Mutations in a minibinder against DOPA-dioxygenase

The target is DOPA-dioxygenase from Saccharomycetales.

Target sequence: MSESRESTSTNATPFYGGIKSYDIHTYFDTEEEVKFAHQLRENVLKDFAKEIDEGKIRVYKFWEKPIGPHPVRMWELDFKDPEIFKVLVPYFQLNHGNLSVLIHPRTGNDLIDHTKHAMWLGSKLDLYIELL

Starting binder sequence: KLFNLSEDERQEFYYRLRYFFRYLRRLARKGASDEEILSLFSKFKNPKIALVANFFKDFFIEKYGSLSKFKDISDEEKDEFFEEFEKELRKQ

All structures and all gains or losses in binding described here are computed predictions, untested by experiment.

The first variant, Y15N in the binder's helix 1, ranks far worse than the starting sequence, which remains the parent sequence for the next mutation. Y15 lies against the target's W63, I67, M74 and E76 and hydrogen bonds to its H70 and E76. With asparagine, the binder cannot be placed reliably on the target. A small polar side chain is probably a poor cover for this largely hydrophobic patch.

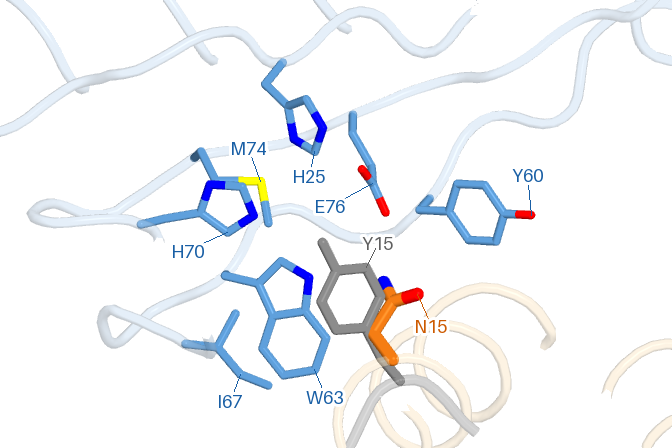
Y15N laid onto the parent's pose, with the old side chain in gray, the new one in orange and target residues including W63, I67, H70, M74 and E76 in blue. Only one of the repeated predictions is pictured each time, with dashes for its possible hydrogen bonds; only those that persist from model to model count as bonds in the text.

E12M, also in helix 1, ranks worse and is dropped. The glutamate forms a salt bridge with target K61 and touches target W63, whereas the variant's binding position is uncertain. Methionine could in principle rest against a tryptophan, but it cannot pair with a lysine's charge, which may account for the loss.

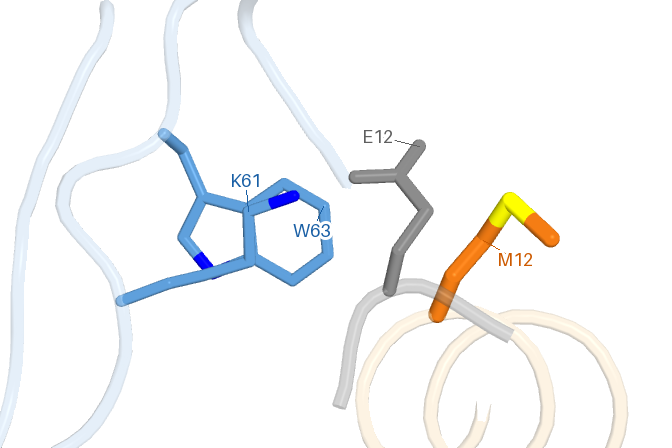
E12M beside target K61 and W63.

In helix 3, F60K gives a variant that ranks far worse. The binder's F60 has no consistent contact with the target, so interface contacts do not explain why the variant lacks a dependable docking arrangement. One possibility is that the phenylalanine supports the binder's own fold, which a charged lysine would disturb.

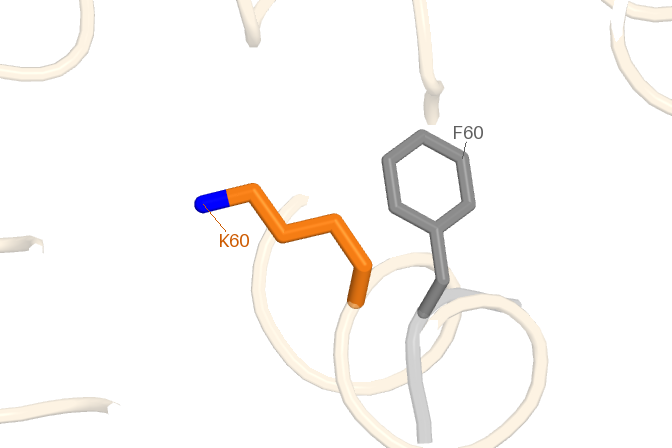
F60K, with no target residue near enough to be drawn.

The binder mutation E76M, in helix 5, ranks better and joins the parent sequence. A salt bridge to target K20 gives way to contact with target G108, while the binder's neighboring D75 loses its own contact with that glycine. Glycine leaves the backbone accessible, and a flexible, uncharged side chain may settle well against it. An exposed salt bridge can be worth little, since water competes for both charges.

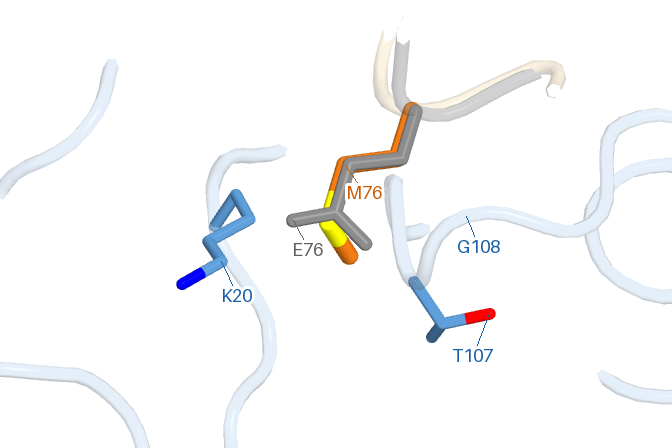
Binder mutation E76M near target K20, T107 and G108.

Against this new parent sequence, Q11D in helix 1 ranks far worse. Q11 rests on target Y60 and K61 and hydrogen bonds to the backbone of the latter, but no trustworthy complex emerges with aspartate. The new side chain is shorter and lacks an amide to donate a hydrogen bond, so it probably cannot hold that backbone, even with a positive lysine nearby.

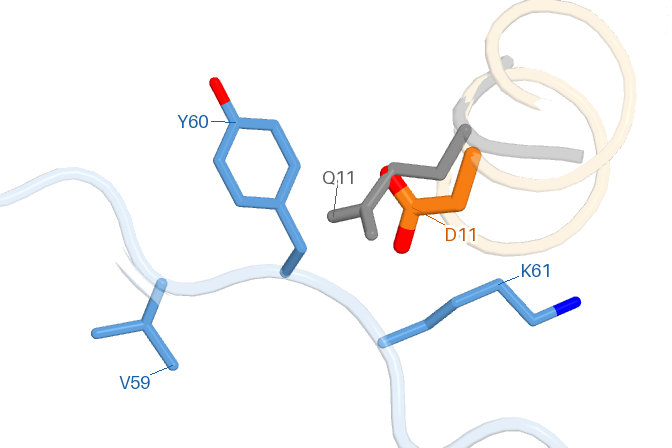
Q11D laid onto the parent's pose, with target V59, Y60 and K61.

R22Y, further along helix 1, ranks far better and is carried forward. The arginine forms a salt bridge with target D110. Tyrosine instead hydrogen bonds to that aspartate and lies against both it and target L132. Elsewhere, binder D75 regains contact with target G108, and binder E83 loses a salt bridge to target K80. Tyrosine seems to suit this mixed surface, offering a hydroxyl to the acid and a ring to the leucine.

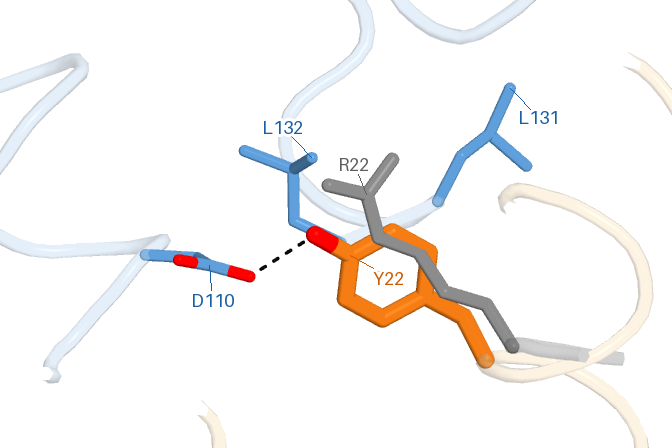
R22Y with target D110, L131 and L132.

The helix 1 variant R18A ranks far worse and is set aside. R18 sits close to target R106, so removing its positive charge might be expected to relieve repulsion, yet the alanine variant has no well-defined bound position. The contacts do not explain this result, and they show that nearby like charges are not enough to mark a residue as dispensable.

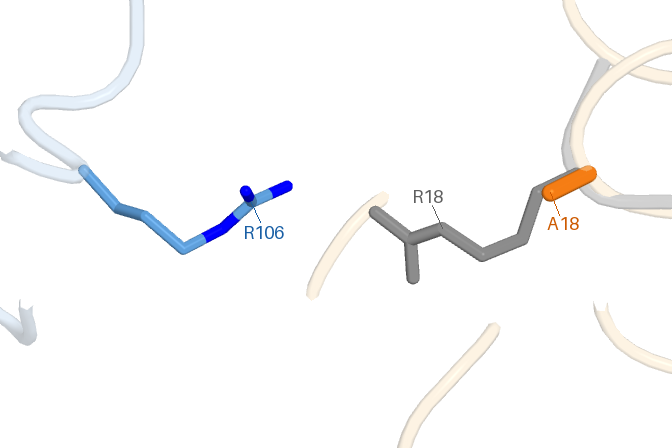
R18A laid onto the parent's pose, next to target R106.

Lengthening an acid in helix 5 with D79E makes the design rank worse. Both side chains form a salt bridge with target R106 and lie near the like charge of target D110, and glutamate also presses against the arginine. Binder E83 gains a salt bridge to target K80, but binder Y19 loses a hydrogen bond to target H70. The extra length may shift how the binder sits, and D79 stays.

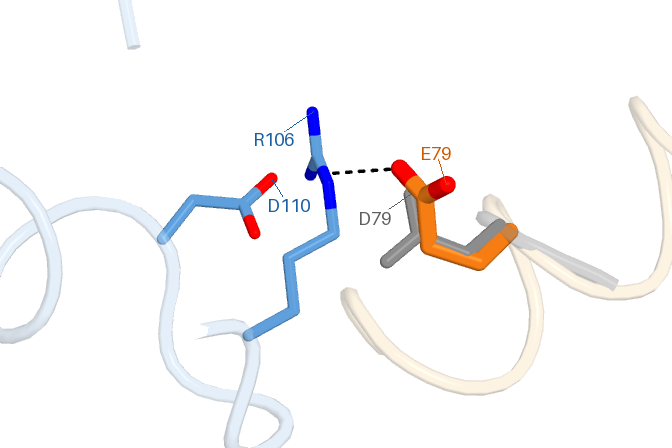
D79E with target R106 and D110.

D8G, near the start of helix 1, ranks worse than the parent sequence. The aspartate's salt bridge to target K61 disappears, glycine makes no lasting contact in its place, and binder Q11 stops leaning on the same lysine. A salt bridge appears between binder E83 and target K80. The lost charge pair and glycine's tendency to loosen helices could both contribute to the outcome.

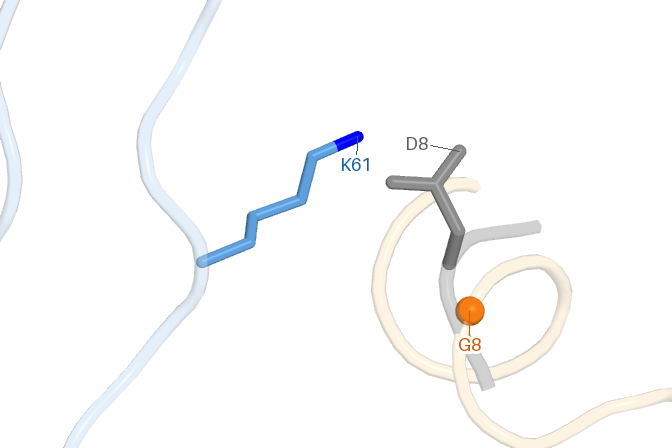
D8G beside target K61.

Returning to the binder's position 76, M76R ranks far worse, so methionine is retained. In the current parent sequence, M76 touches target K20 and G108. Arginine exchanges these contacts for a hydrogen bond to the backbone of target T107, and the salt bridges from binder D8 to target K61 and from binder E83 to target R58 are lost. A positive charge near the target's K20 is plausibly unfavorable, and the uncharged residue outranks both charged ones tried here.

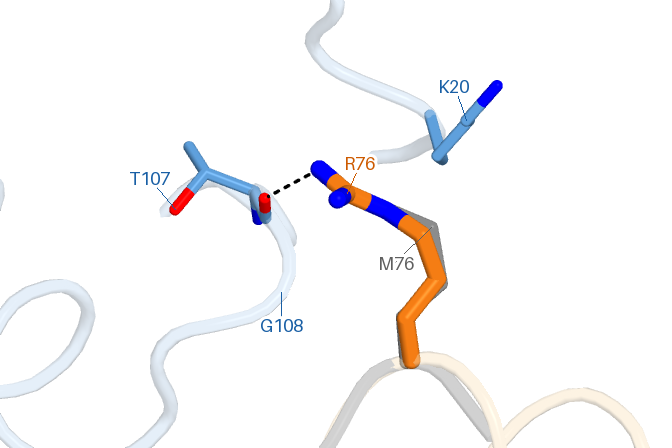
M76R near target K20, T107 and G108.

Y15M ranks better and becomes part of the parent sequence. Methionine keeps the tyrosine's current contacts with target Y60 and W63 but gives up the contact and hydrogen bond with target E76. Around it, binder R16 now reaches target W63, and binder Y19 settles against target H70 and M74, while binder D8 and Q11 lose their hold on target K61. Read alongside Y15N, this suggests that position 15 needs hydrophobic bulk more than hydrogen bonding, and that a slimmer side chain lets its neighbors fit more closely.

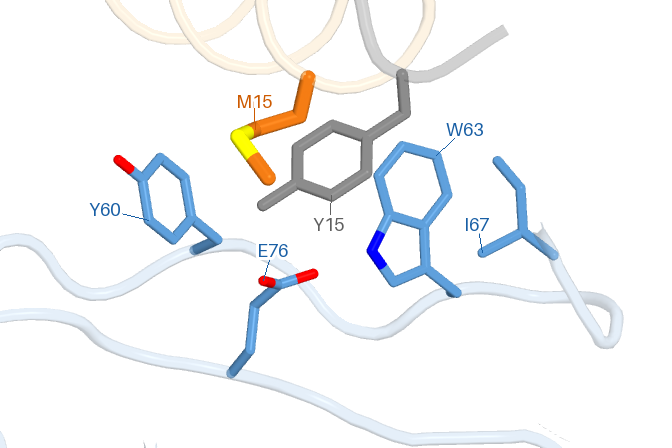
Y15M with target Y60, W63, I67 and E76.

With D75E in helix 5, the design ranks far worse. D75 fits against target N109 and D110 and hydrogen bonds to the backbone of D110, despite their shared negative charge. Glutamate touches target G108 and D110 and remains near that charge, but loses the hydrogen bond. Binder Y19, Y23 and M76 also lose packing against target E76, L131 and G108, respectively, although binder R26 gains contact with target L131. The longer side chain probably fits this target loop poorly.

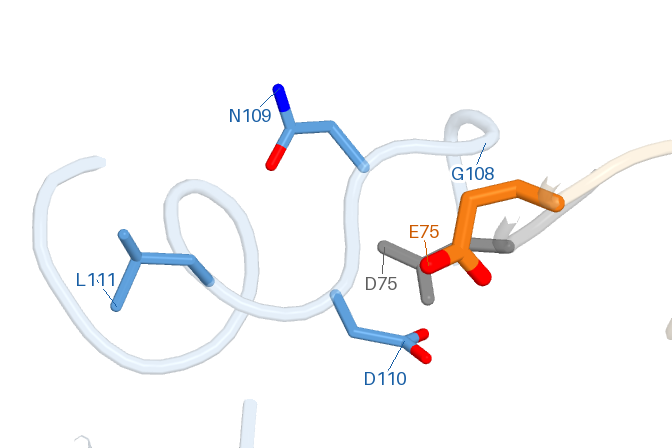
D75E with target G108, N109, D110 and L111.

K78Y, a turn further along helix 5, ranks far worse and is not kept. The lysine forms a salt bridge with target D110 while lying near the positive target R106. The tyrosine variant cannot be docked with confidence, so its contacts are unknown. Losing the charge pair, or forcing a bulky ring into this charged cluster, could be responsible.

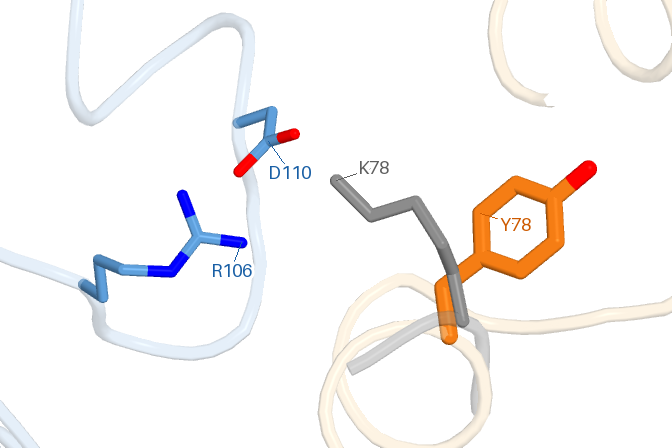
K78Y beside target R106 and D110.

Back in helix 1, Y19R ranks far worse than the parent sequence. Y19 nestles against the target loop of I67, G68, P69 and H70 and the target strand residues M74 and E76, with hydrogen bonds to that histidine and glutamate. Arginine leaves the binder without a reliable placement. The site appears to need a flat ring with a polar tip, which a flexible, charged chain does not reproduce.

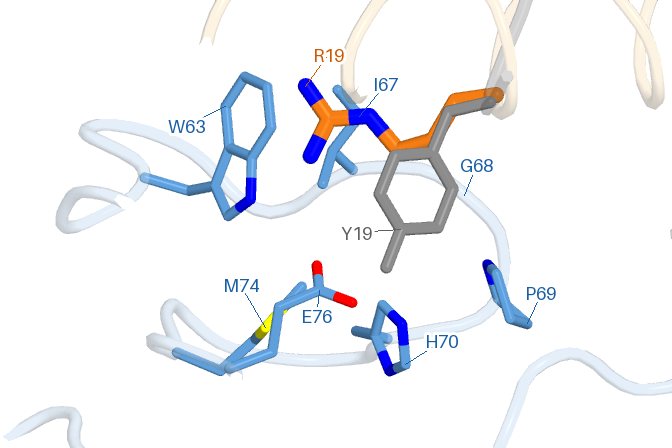
Y19R laid onto the parent's pose, with target residues including I67, G68, P69, H70, M74 and E76.

R16M in helix 1 ranks about the same, and the parent sequence keeps its arginine. Either side chain lies against target W63, and the variant adds a contact between binder Y23 and target G68. The contact with tryptophan probably relies on the long nonpolar stretch that both residues offer, with little role for charge.

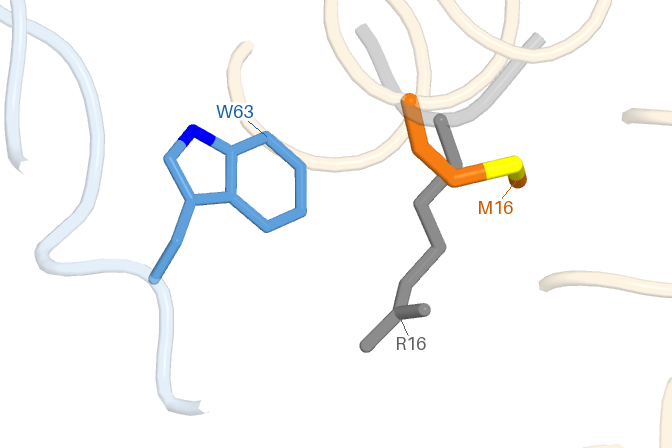
R16M next to target W63.

Reversing a charge in helix 5 with E83K leaves the ranking essentially unchanged, and the mutation is not adopted. The salt bridge to target K80 goes, and lysine finds no stable partner. Binder Y23 gains contact with target G68, while binder D75 loses contact with target N109. This salt bridge comes and goes among other variants too, which suggests that it contributes little.

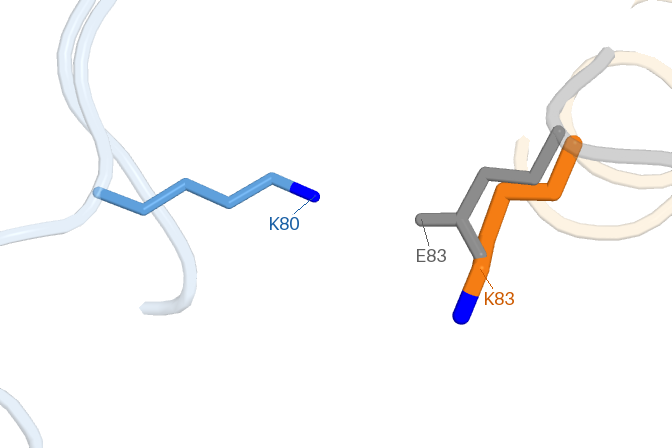
E83K beside target K80.

The variant D75S ranks worse. Serine preserves the aspartate's contacts with target N109 and D110, including the backbone hydrogen bond, and removes the like charge. The binder also gains contacts from R25 and R26 to target L131, and a hydrogen bond between the backbones of its M76 and target G108. These changes look favorable and do not explain the lower rank, so a longer list of contacts is no guarantee of stronger predicted binding.

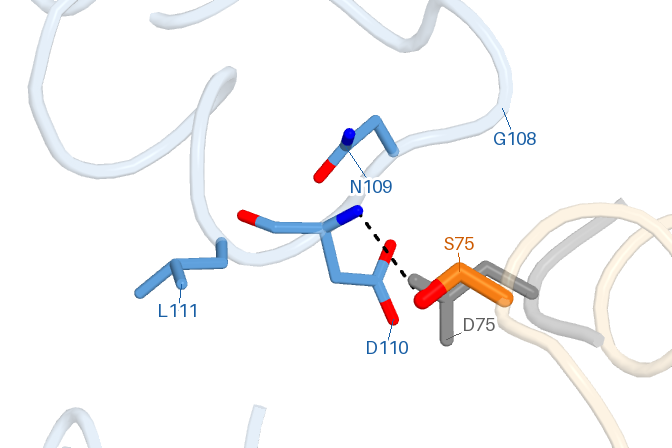
D75S with target G108, N109, D110 and L111.

R26H in helix 1 ranks about level with the parent sequence, which stays as it is. Arginine only grazes target E130 and L131, whereas histidine sits against both. Meanwhile, binder Y23 loses contact with target L131, and binder E83 loses its salt bridge to target K80. The gains and losses may cancel, or this position may simply matter little.

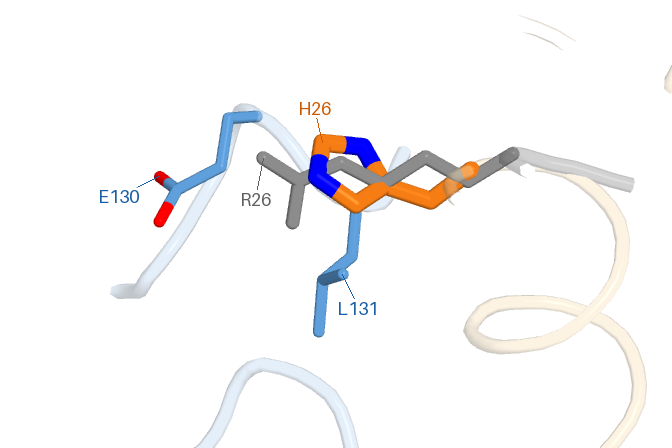
R26H near target E130 and L131.

Exchanging acid for amide with D75N gives a variant that ranks worse. Asparagine still touches target D110 but loses the hydrogen bond to its backbone and the contact with target N109. Binder R26 gains contacts with target E130 and L131, while binder Y19 loses packing against target E76 and binder E83 parts from target K80. Since serine keeps the backbone hydrogen bond and also ranks worse, that bond alone cannot explain the preference for aspartate, whose size and charge may both matter.

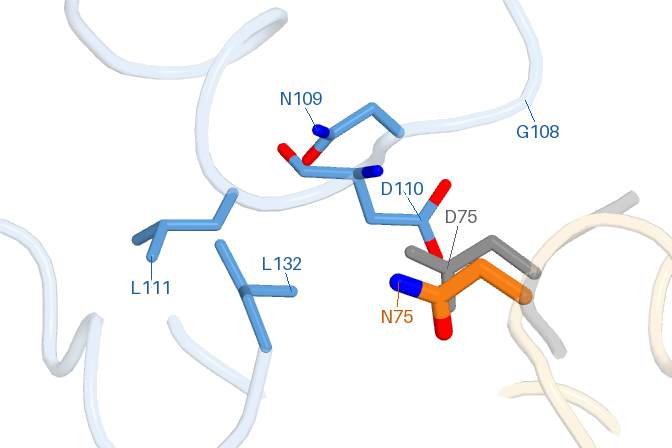
D75N with target G108, N109, D110, L111 and L132.

The best design of the series carries Y15M, R22Y and E76M. It ranks far better than the starting sequence, and its interface is predicted with confidence.

Final binder sequence: KLFNLSEDERQEFYMRLRYFFYYLRRLARKGASDEEILSLFSKFKNPKIALVANFFKDFFIEKYGSLSKFKDISDMEKDEFFEEFEKELRKQ

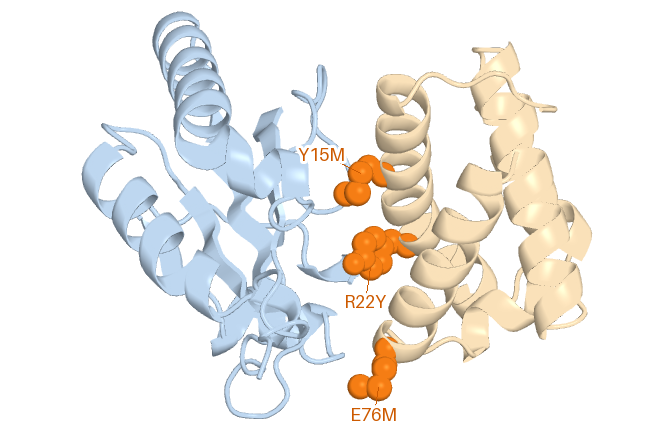
The whole final complex, with the target in pale blue, the binder in pale orange and the side chains that differ from the start as orange spheres.

The predictions favor a binder whose helix 1 presents hydrophobic and aromatic side chains to this target. Methionine suits position 15, against target Y60 and W63. Tyrosine suits position 19, where it covers the target loop from I67 to H70 and hydrogen bonds to target H70 and E76, and also position 22, where it meets target D110, L131 and L132. Toward the start of the helix, the binder's Q11 is favored for bonding to the target backbone and E12 for pairing with target K61. Aspartate is preferred to glycine at binder position 8, although its salt bridge is absent from the final complex.

On the binder's helix 5, the predictions favor aspartate at 75 against target N109 and D110, methionine at 76 against target G108, lysine at 78 to pair with target D110, and aspartate at 79 to pair with target R106. Binder positions 16, 26 and 83 each tolerate the one substitution tried. The changes to avoid are a small polar residue at 15, arginine at 19 or 76, longer acids at 75 or 79, and the replacement of binder R18 or D75 merely because a like charge is near. The binder's F60 is also best kept, even though it makes no consistent contact with the target.